Designing a minibinder against a Hydrogenovibrio exonuclease

The binder covers an exposed β-strand of the Hydrogenovibrio exonuclease, together with the helices on either side and a nearby loop. It is a 66-residue minibinder that lays its last strand alongside the target's.

Target sequence: MIQAMIDLETLGLKQNSVIASIGIVIFDAKTIHGLFHIRLDVAASSKLGFYICDDTVAWWSNQSDEARTELNGTTAPLVAVKEAFDFIEHYKPERVYAKSPSFDLEKLKYHADVLGLDVPWHFRQEMDHRTYLKAYEETLQLMPHKADEKKLVKHNAVDDALIQAYEIMSVQSQAADVQKVHSSFFSS

Starting binder: NRRRRVTIILDDETFEHEIELDEDDDIDVVIVVEDENGDIAVFIFSPDGGVRYDFRYERTIVFLED

Predicted structure:
């Protein structure tokens, strides 16, 4: 099952807030199939009427120099979002995850509407990362594996998406092993 | 051994490689590319499906194909 994880870095919490960068990881339960990272021109986004939150700008000013490079994009919003959507459409994932859909996916849908682009997934494909992991924890007592050892750049969209994808992959792999044991006990 | 075709796009440049990953050896494969400005980018592929990469570019796309 091909799945996509999406993460955004943004200049606000509102649905109409500027997207600074888009990260996408394509995966199944066992392997990574692709990575996508693109930065967007913040000034160009602002000229199109997307919102910049002053408190969020202040928050970015306290982040590392490496993390702040996410704000330095020069790609027009239309070009960047279209490339992200083309990347997703290339794989035609069955599920599209975000942490959280109401934050990341709604901002992408708002951008798509303003930019005149079609969203390449159906809303029924949308998956909430936190809810997915919680369900496995509560029903199968499976905990996600963490990727803390990698020491990735905090607040980089594709690094965050990769961490989130590994967590989903870890519980899906563990659940497959539980199913094999159960089937072995009941097969003749 | 698992043979994979790797396509790496950094901004407007495309790099193509083939790598071989062995899940039993736990040995990372390193791809080093030189962009049009002479800058070096490093990508590290782990047998367990892990990917470590250089994301300092405006646009980075990686395709991993069997």

All structures and binding outcomes here are computed predictions, and none has been measured. Every mutation is in the binder, and each mutant is compared with the parent sequence, the best design up to that point.

What does R2T+R4I+Y53M+L64Q do? R2 grazes target T31, R4 hydrogen-bonds to the target's I32 backbone, and L64 rests against target I32 and H33. Y53 lies against target L35 and V158 and hydrogen-bonds to D159.

Result: The mutant is far less likely to bind, by the model, which cannot place it reliably. Losing the ring at 53 may contribute, but four changes share the outcome.

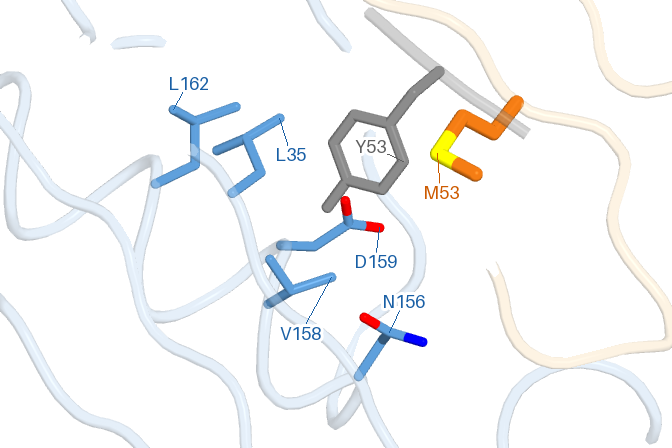
Y53M overlaid on the parent's pose near target L35, V158 and D159, with the old side chain gray, the new one orange and target residues blue. Here and below, any dashes link polar atoms that lie close in one sampled model; the description keeps to bonds found in a majority of the models.

How does V62T+F63Y fare? V62 pairs backbones with target L35 and touches its side chain, while F63 sits against target F87, H90 and Y91.

Result: The modelled interface deteriorates sharply, leaving no dependable pose. Both mutations add a hydroxyl, and threonine's may be costly to bury against leucine.

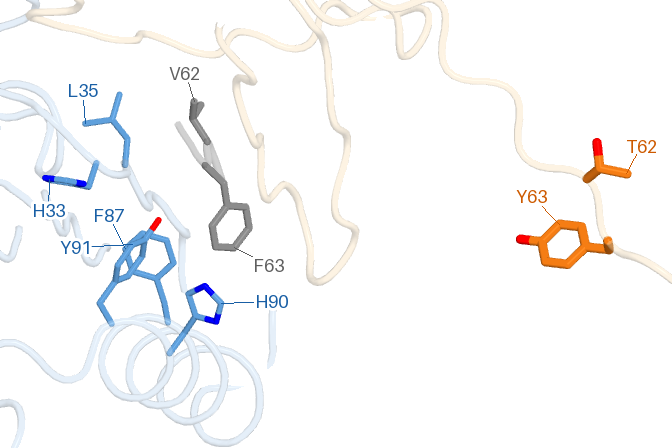
V62T+F63Y overlaid on the parent's pose near target L35, F87, H90 and Y91.

What about T60Q+I61F? T60 pairs backbones with target H37, and I61 nestles against target F36 and F87.

Result: Predicted binding is much weaker, and the binder's position is uncertain. Two β-branched residues, which favor strands, are gone, and phenylalanine may be too bulky here.

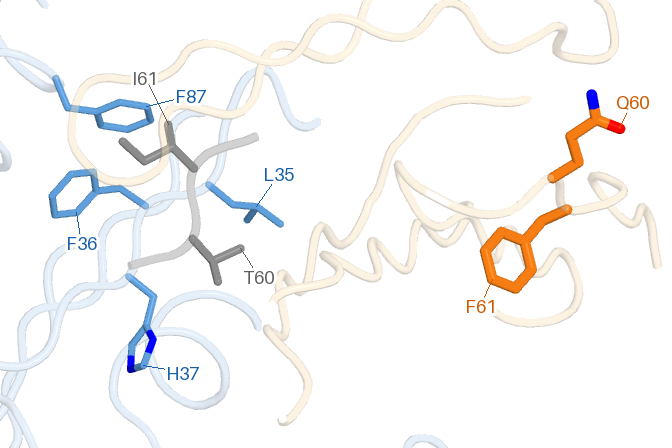
T60Q+I61F overlaid on the parent's pose near target F36, H37 and F87.

What follows from E58R+V62N? E58 pairs backbones with target R39 and hydrogen-bonds to the target loop at T74 and T75. V62 covers target L35.

Result: The pair is predicted to destabilize the complex greatly, and no trustworthy arrangement emerges. Arginine may repel target R39, while asparagine is a poor partner for leucine.

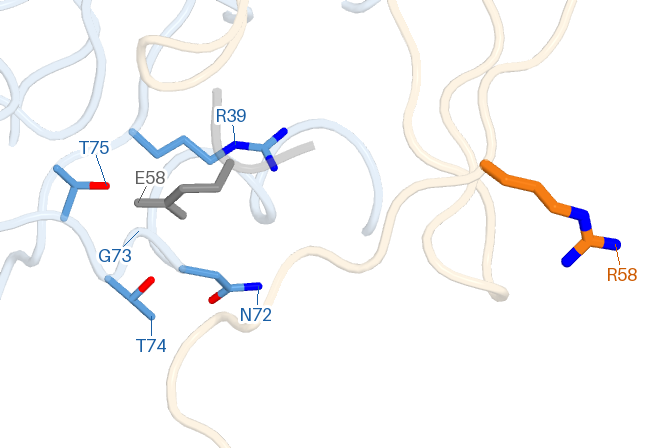
E58R overlaid on the parent's pose near target R39, T74 and T75.

How does Y57R+R59L+I61F+F63W compare? Y57 makes a backbone hydrogen bond to target R39, and R59 touches target I38 and forms a salt bridge with E83. I61 and F63 flank target F87.

Result: Binding becomes far less likely, by the model, with no settled pose. The missing salt bridge and two enlarged side chains are plausible causes.

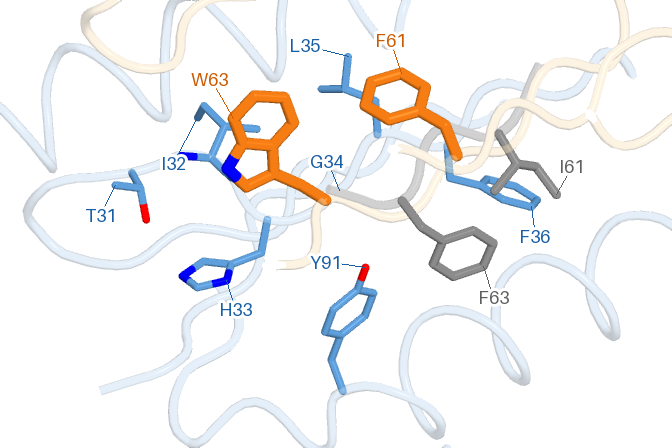
I61F+F63W overlaid on the parent's pose near target H33, F36 and Y91.

What happens with E58Q+V62F? E58 hydrogen-bonds to the target's T74 loop, and V62 lies over target L35.

Result: The modelled interface deteriorates severely, and the binder again lacks a convincing position. Every replacement of V62 has fared badly, suggesting that valine fits well, though none is tested alone.

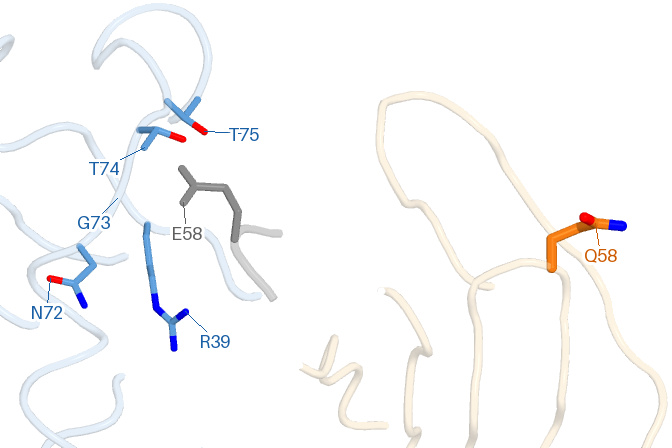
E58Q overlaid on the parent's pose near target R39, T74 and T75.

What is the effect of Y53F+F55R? Y53 donates a hydrogen bond to target D159. F55 leans on target V153, N156 and D159, and its backbone bonds to R39.

Result: Predicted binding is about unchanged, so the starting design remains the parent sequence. F53 gives up the hydrogen bond but keeps target L35 and V158 and adds L162, while R55 forms a salt bridge with target D159. Gains and losses may cancel.

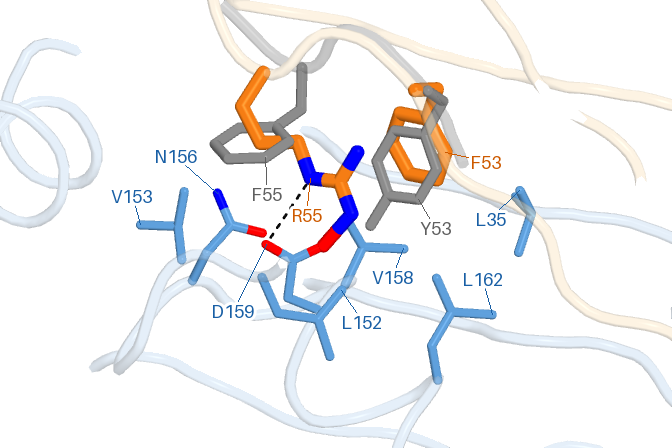
Y53F+F55R near target L35, V158, D159 and L162.

Where does R56D+Y57F+E58D+F63H lead? R56, Y57 and E58 all hydrogen-bond to target R39 through backbone atoms, and E58 also reaches target T74 and T75. F63 meets target F87, H90 and Y91.

Result: The mutant is predicted to bind much more tightly and becomes the parent sequence. D56 and D58 both form salt bridges with target R39, and D58 retains the backbone pairing and bonds to T74. F57 only brushes the target, and H63 hydrogen-bonds to target Y91. Surrounding an arginine with two acids is a likely explanation, though no mutation is isolated.

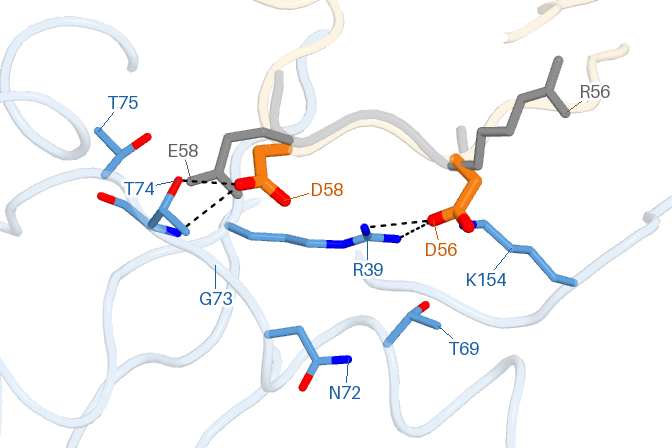
R56D+E58D near target R39, T74 and T75.

What does R4P+V51Y+R52H+L64V bring? R4 skims target T31 to H33. V51 touches target I32, with a backbone hydrogen bond to Y166. R52 lies against the like-charged target K151, and L64 pairs with target H33.

Result: The complex is predicted to be much less stable. V64 keeps its pairing, but P4 loses contact, H52 hardly reaches target K151 and Y51 only grazes target L162 and Y166. Binder G49 loses its backbone pairing with target I32, and Y53 its bonds to target D159. The large ring at 51 may displace this strand.

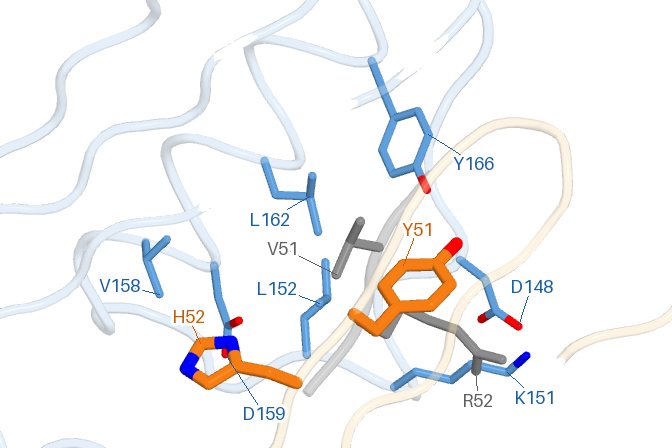
V51Y+R52H near target K151, L162 and Y166, with the parent overlaid on the new pose.

How does the model treat R4L+G49D+D54L+F55I? R4 has only a glancing contact and D54 no steady one. G49 pairs with target I32, while F55 rests on target H37 and V158 and bonds through its backbone to K154.

Result: The mutant is predicted to bind far more weakly. D49 loses the pairing and sits near target D148, another acid. L4, L54 and I55 make no lasting contact, and binder V51 leaves target I32 and Y166. Repulsion and the loss of glycine's compactness may both contribute.

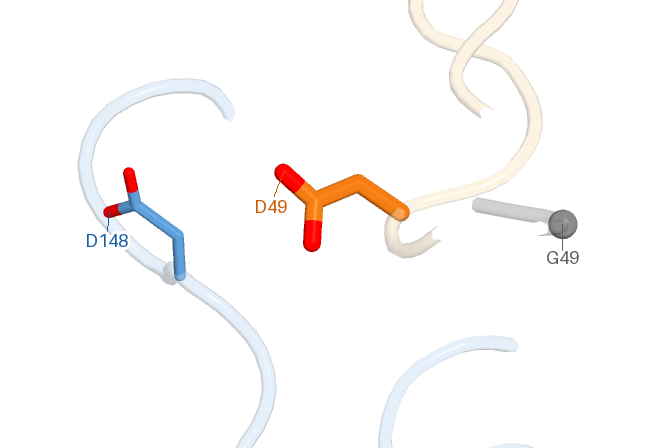
G49D near target D148, with the parent overlaid on the new pose.

What comes of R52E+H63Y? R52 sits beside the positive target K151, and H63 touches target F87 and hydrogen-bonds to Y91.

Result: The modelled interface improves, and this mutant becomes the parent sequence. Y63 contacts target F87, H90 and Y91, and binder E65 gains a hydrogen bond to target H90. E52 has no steady partner, so any benefit there probably comes from removing repulsion. Tyrosine can evidently suit position 63, which points toward V62T in the earlier V62T+F63Y, although the background differs.

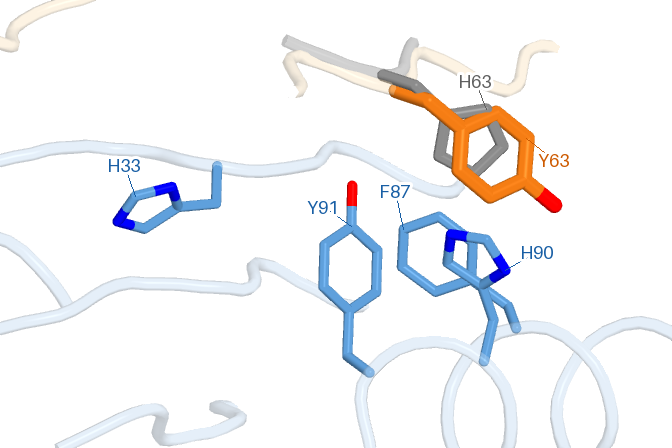
H63Y near target F87, H90 and Y91.

How about Y53K+F55V+D56R+D58E? Y53 now contacts target L35, L152, D159 and L162, with hydrogen bonds to D159. F55 touches target H37 and V158, and both aspartates bridge to target R39.

Result: Predicted affinity falls steeply. K53 forms a salt bridge with target D159 and R56 with target E66, while E58 bonds to the target's T74 loop. However, both bridges to R39 vanish, as do the leucine contacts at 53 and the contacts at 55. The new ion pairs apparently cannot replace them.

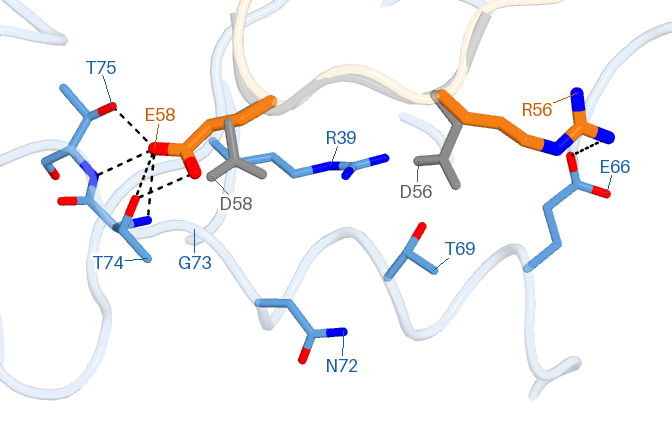
D56R+D58E near target R39, E66 and T74.

What does Y53R+L64I change? Y53 lies among the target's leucines beside D159, and L64 pairs with and rests on target H33.

Result: The model makes binding far less likely. I64 preserves its contacts. R53 bridges to target D159 and hydrogen-bonds to N156 but abandons the leucines, and binder F55 lets go of target H37 and V158. Lost hydrophobic contact is the likely cost.

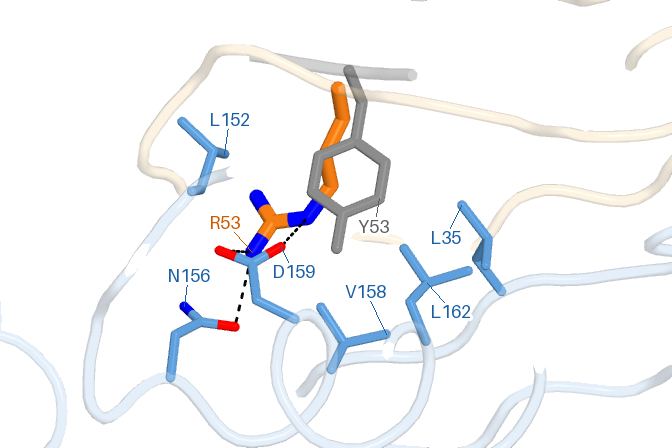
Y53R near target L35, N156, D159 and L162.

What about R4L+E23R+Y53F+D58N? R4 scarcely meets the target, and E23 has no steady contact. Y53 hydrogen-bonds to target D159, and D58 engages target R39 and T74.

Result: The modelled interface holds about level, and the parent sequence stays. L4 and R23 lack stable contacts. F53 touches target L35, V158, D159 and L162, suggesting that the ring matters more than the hydroxyl. N58 loses the salt bridge but keeps the backbone pairing and bonds to target T74 and T75, so charge at 58 seems dispensable with D56 present.

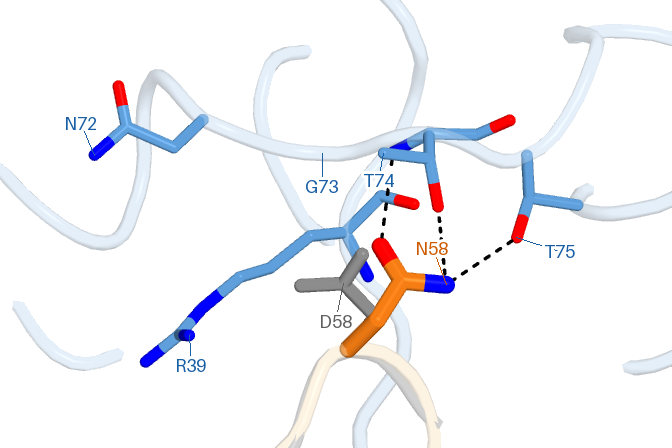
D58N near target R39, T74 and T75.

How does I40V+Y53R perform? Binder I40 has no regular target contact, while Y53 covers target L35, L152 and L162.

Result: The mutations are predicted to destabilize the complex strongly. V40 also stays clear of the target. R53 again trades the leucines for target N156 and D159, and binder F55 and E65 lose contacts, pointing to position 53.

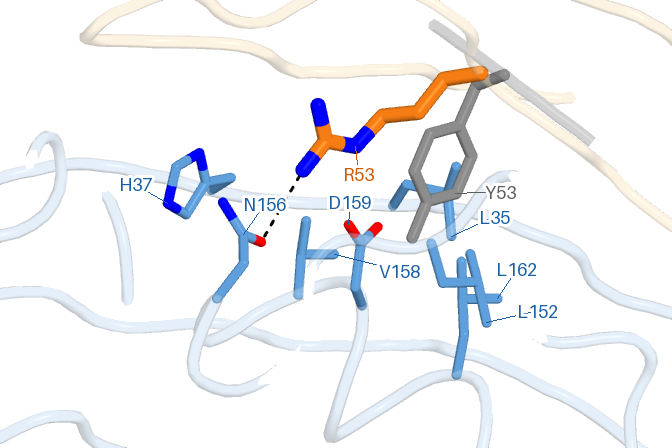
Y53R near target L35, H37, N156 and D159.

What happens with I31L+Y53R? Binder I31 has no consistent target partner, and Y53 spans the leucines and target D159.

Result: Much weaker binding is predicted. L31 gains no contact, and R53 meets target N156, V158 and D159 but none of the leucines. Three similar outcomes with different conservative companions make Y53R the probable cause.

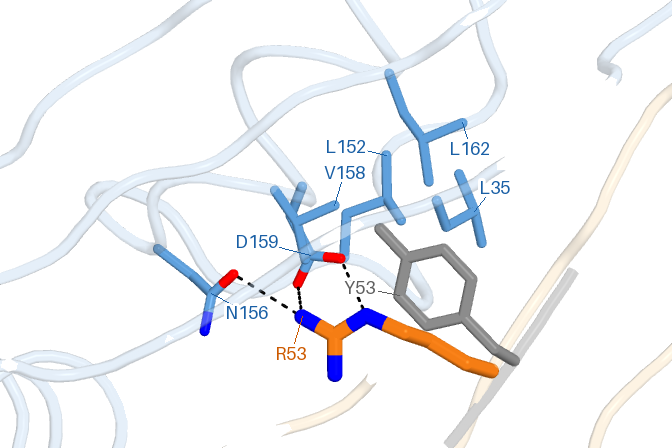
Y53R near target N156, V158, D159 and L162.

What is the effect of D24E+L64I? Binder D24 makes no steady contact, and L64 pairs backbones with target H33.

Result: Predicted binding is essentially the same, and the parent sequence is retained. E24 finds no partner, and I64 keeps the H33 contacts. This tolerance further implicates arginine in Y53R+L64I.

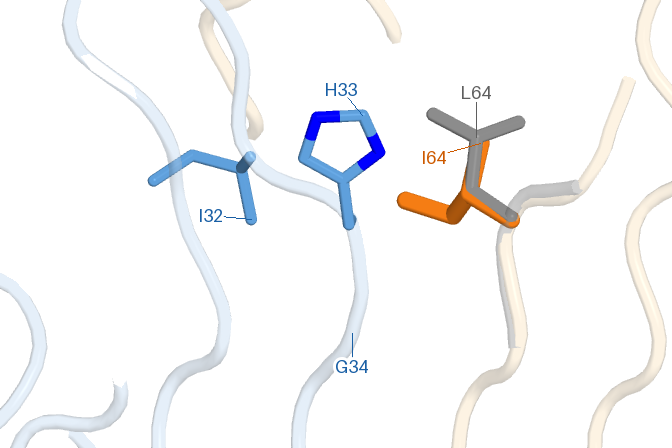
L64I near target I32, H33 and G34.

How does G50E+Y53H+T60L+I61V fare? G50 brushes target Y166, and Y53 contacts the leucines and target D159. T60 pairs with target H37, and I61 touches target F36 and F87.

Result: The modelled interface deteriorates markedly. L60 and V61 keep their partners, and E50 settles against target Y166. H53 retains a hydrogen bond to target D159 but loses the leucines. Its smaller, more polar ring may be responsible, though the other changes could contribute.

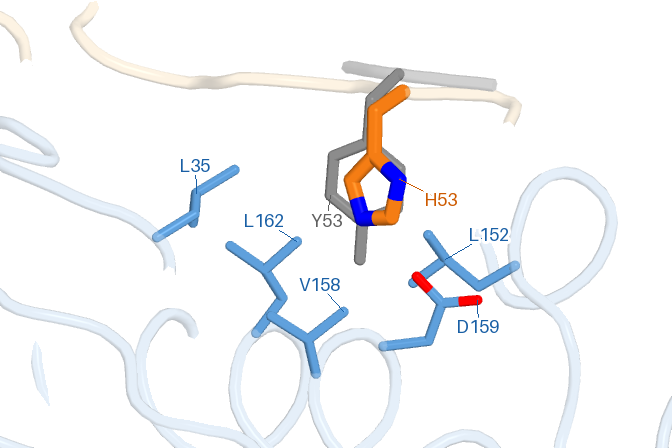
Y53H near target L35, L152, D159 and L162.

The best design overall is the R52E+H63Y mutant, which differs from the start by R52E+R56D+Y57F+E58D+F63Y. It has a confidently modelled interface and is predicted to bind much more tightly than the starting binder.

Final binder: NRRRRVTIILDDETFEHEIELDEDDDIDVVIVVEDENGDIAVFIFSPDGGVEYDFDFDRTIVYLED

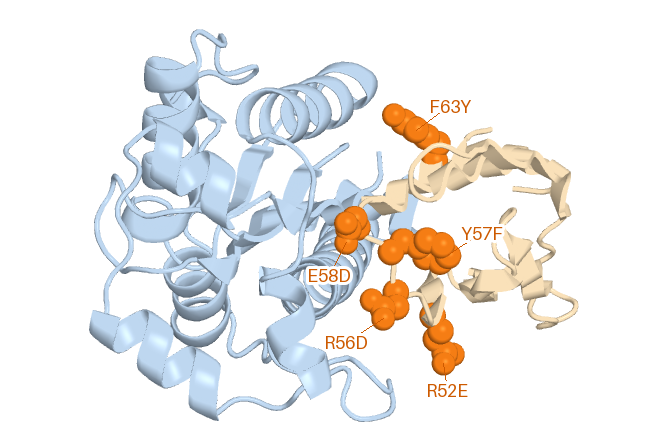
The whole final complex, with the target pale blue, the binder pale orange and side chains that differ from the start as orange spheres.

The predictions favor a binder that extends the target's sheet, with binder positions 58, 60, 62 and 64 pairing with target R39, H37, L35 and H33, and G49 pairing with target I32. The best model keeps compact hydrophobic residues at 51, 61 and 62, an aromatic ring at 63 against target F87, H90 and Y91, and R59 bridging to target E83. Most of these preferences rest on combined mutations.

The clearest predicted preference is tyrosine or phenylalanine at binder position 53, against target L35 and L162. The model also favors aspartate at 56 and aspartate or asparagine at 58 beside target R39, and glutamate over arginine at 52 near target K151. It suggests avoiding a basic residue at 53 even when it gains a salt bridge, an acid at 49, bulky rings at 51, 61 or 62, and polar residues at 62.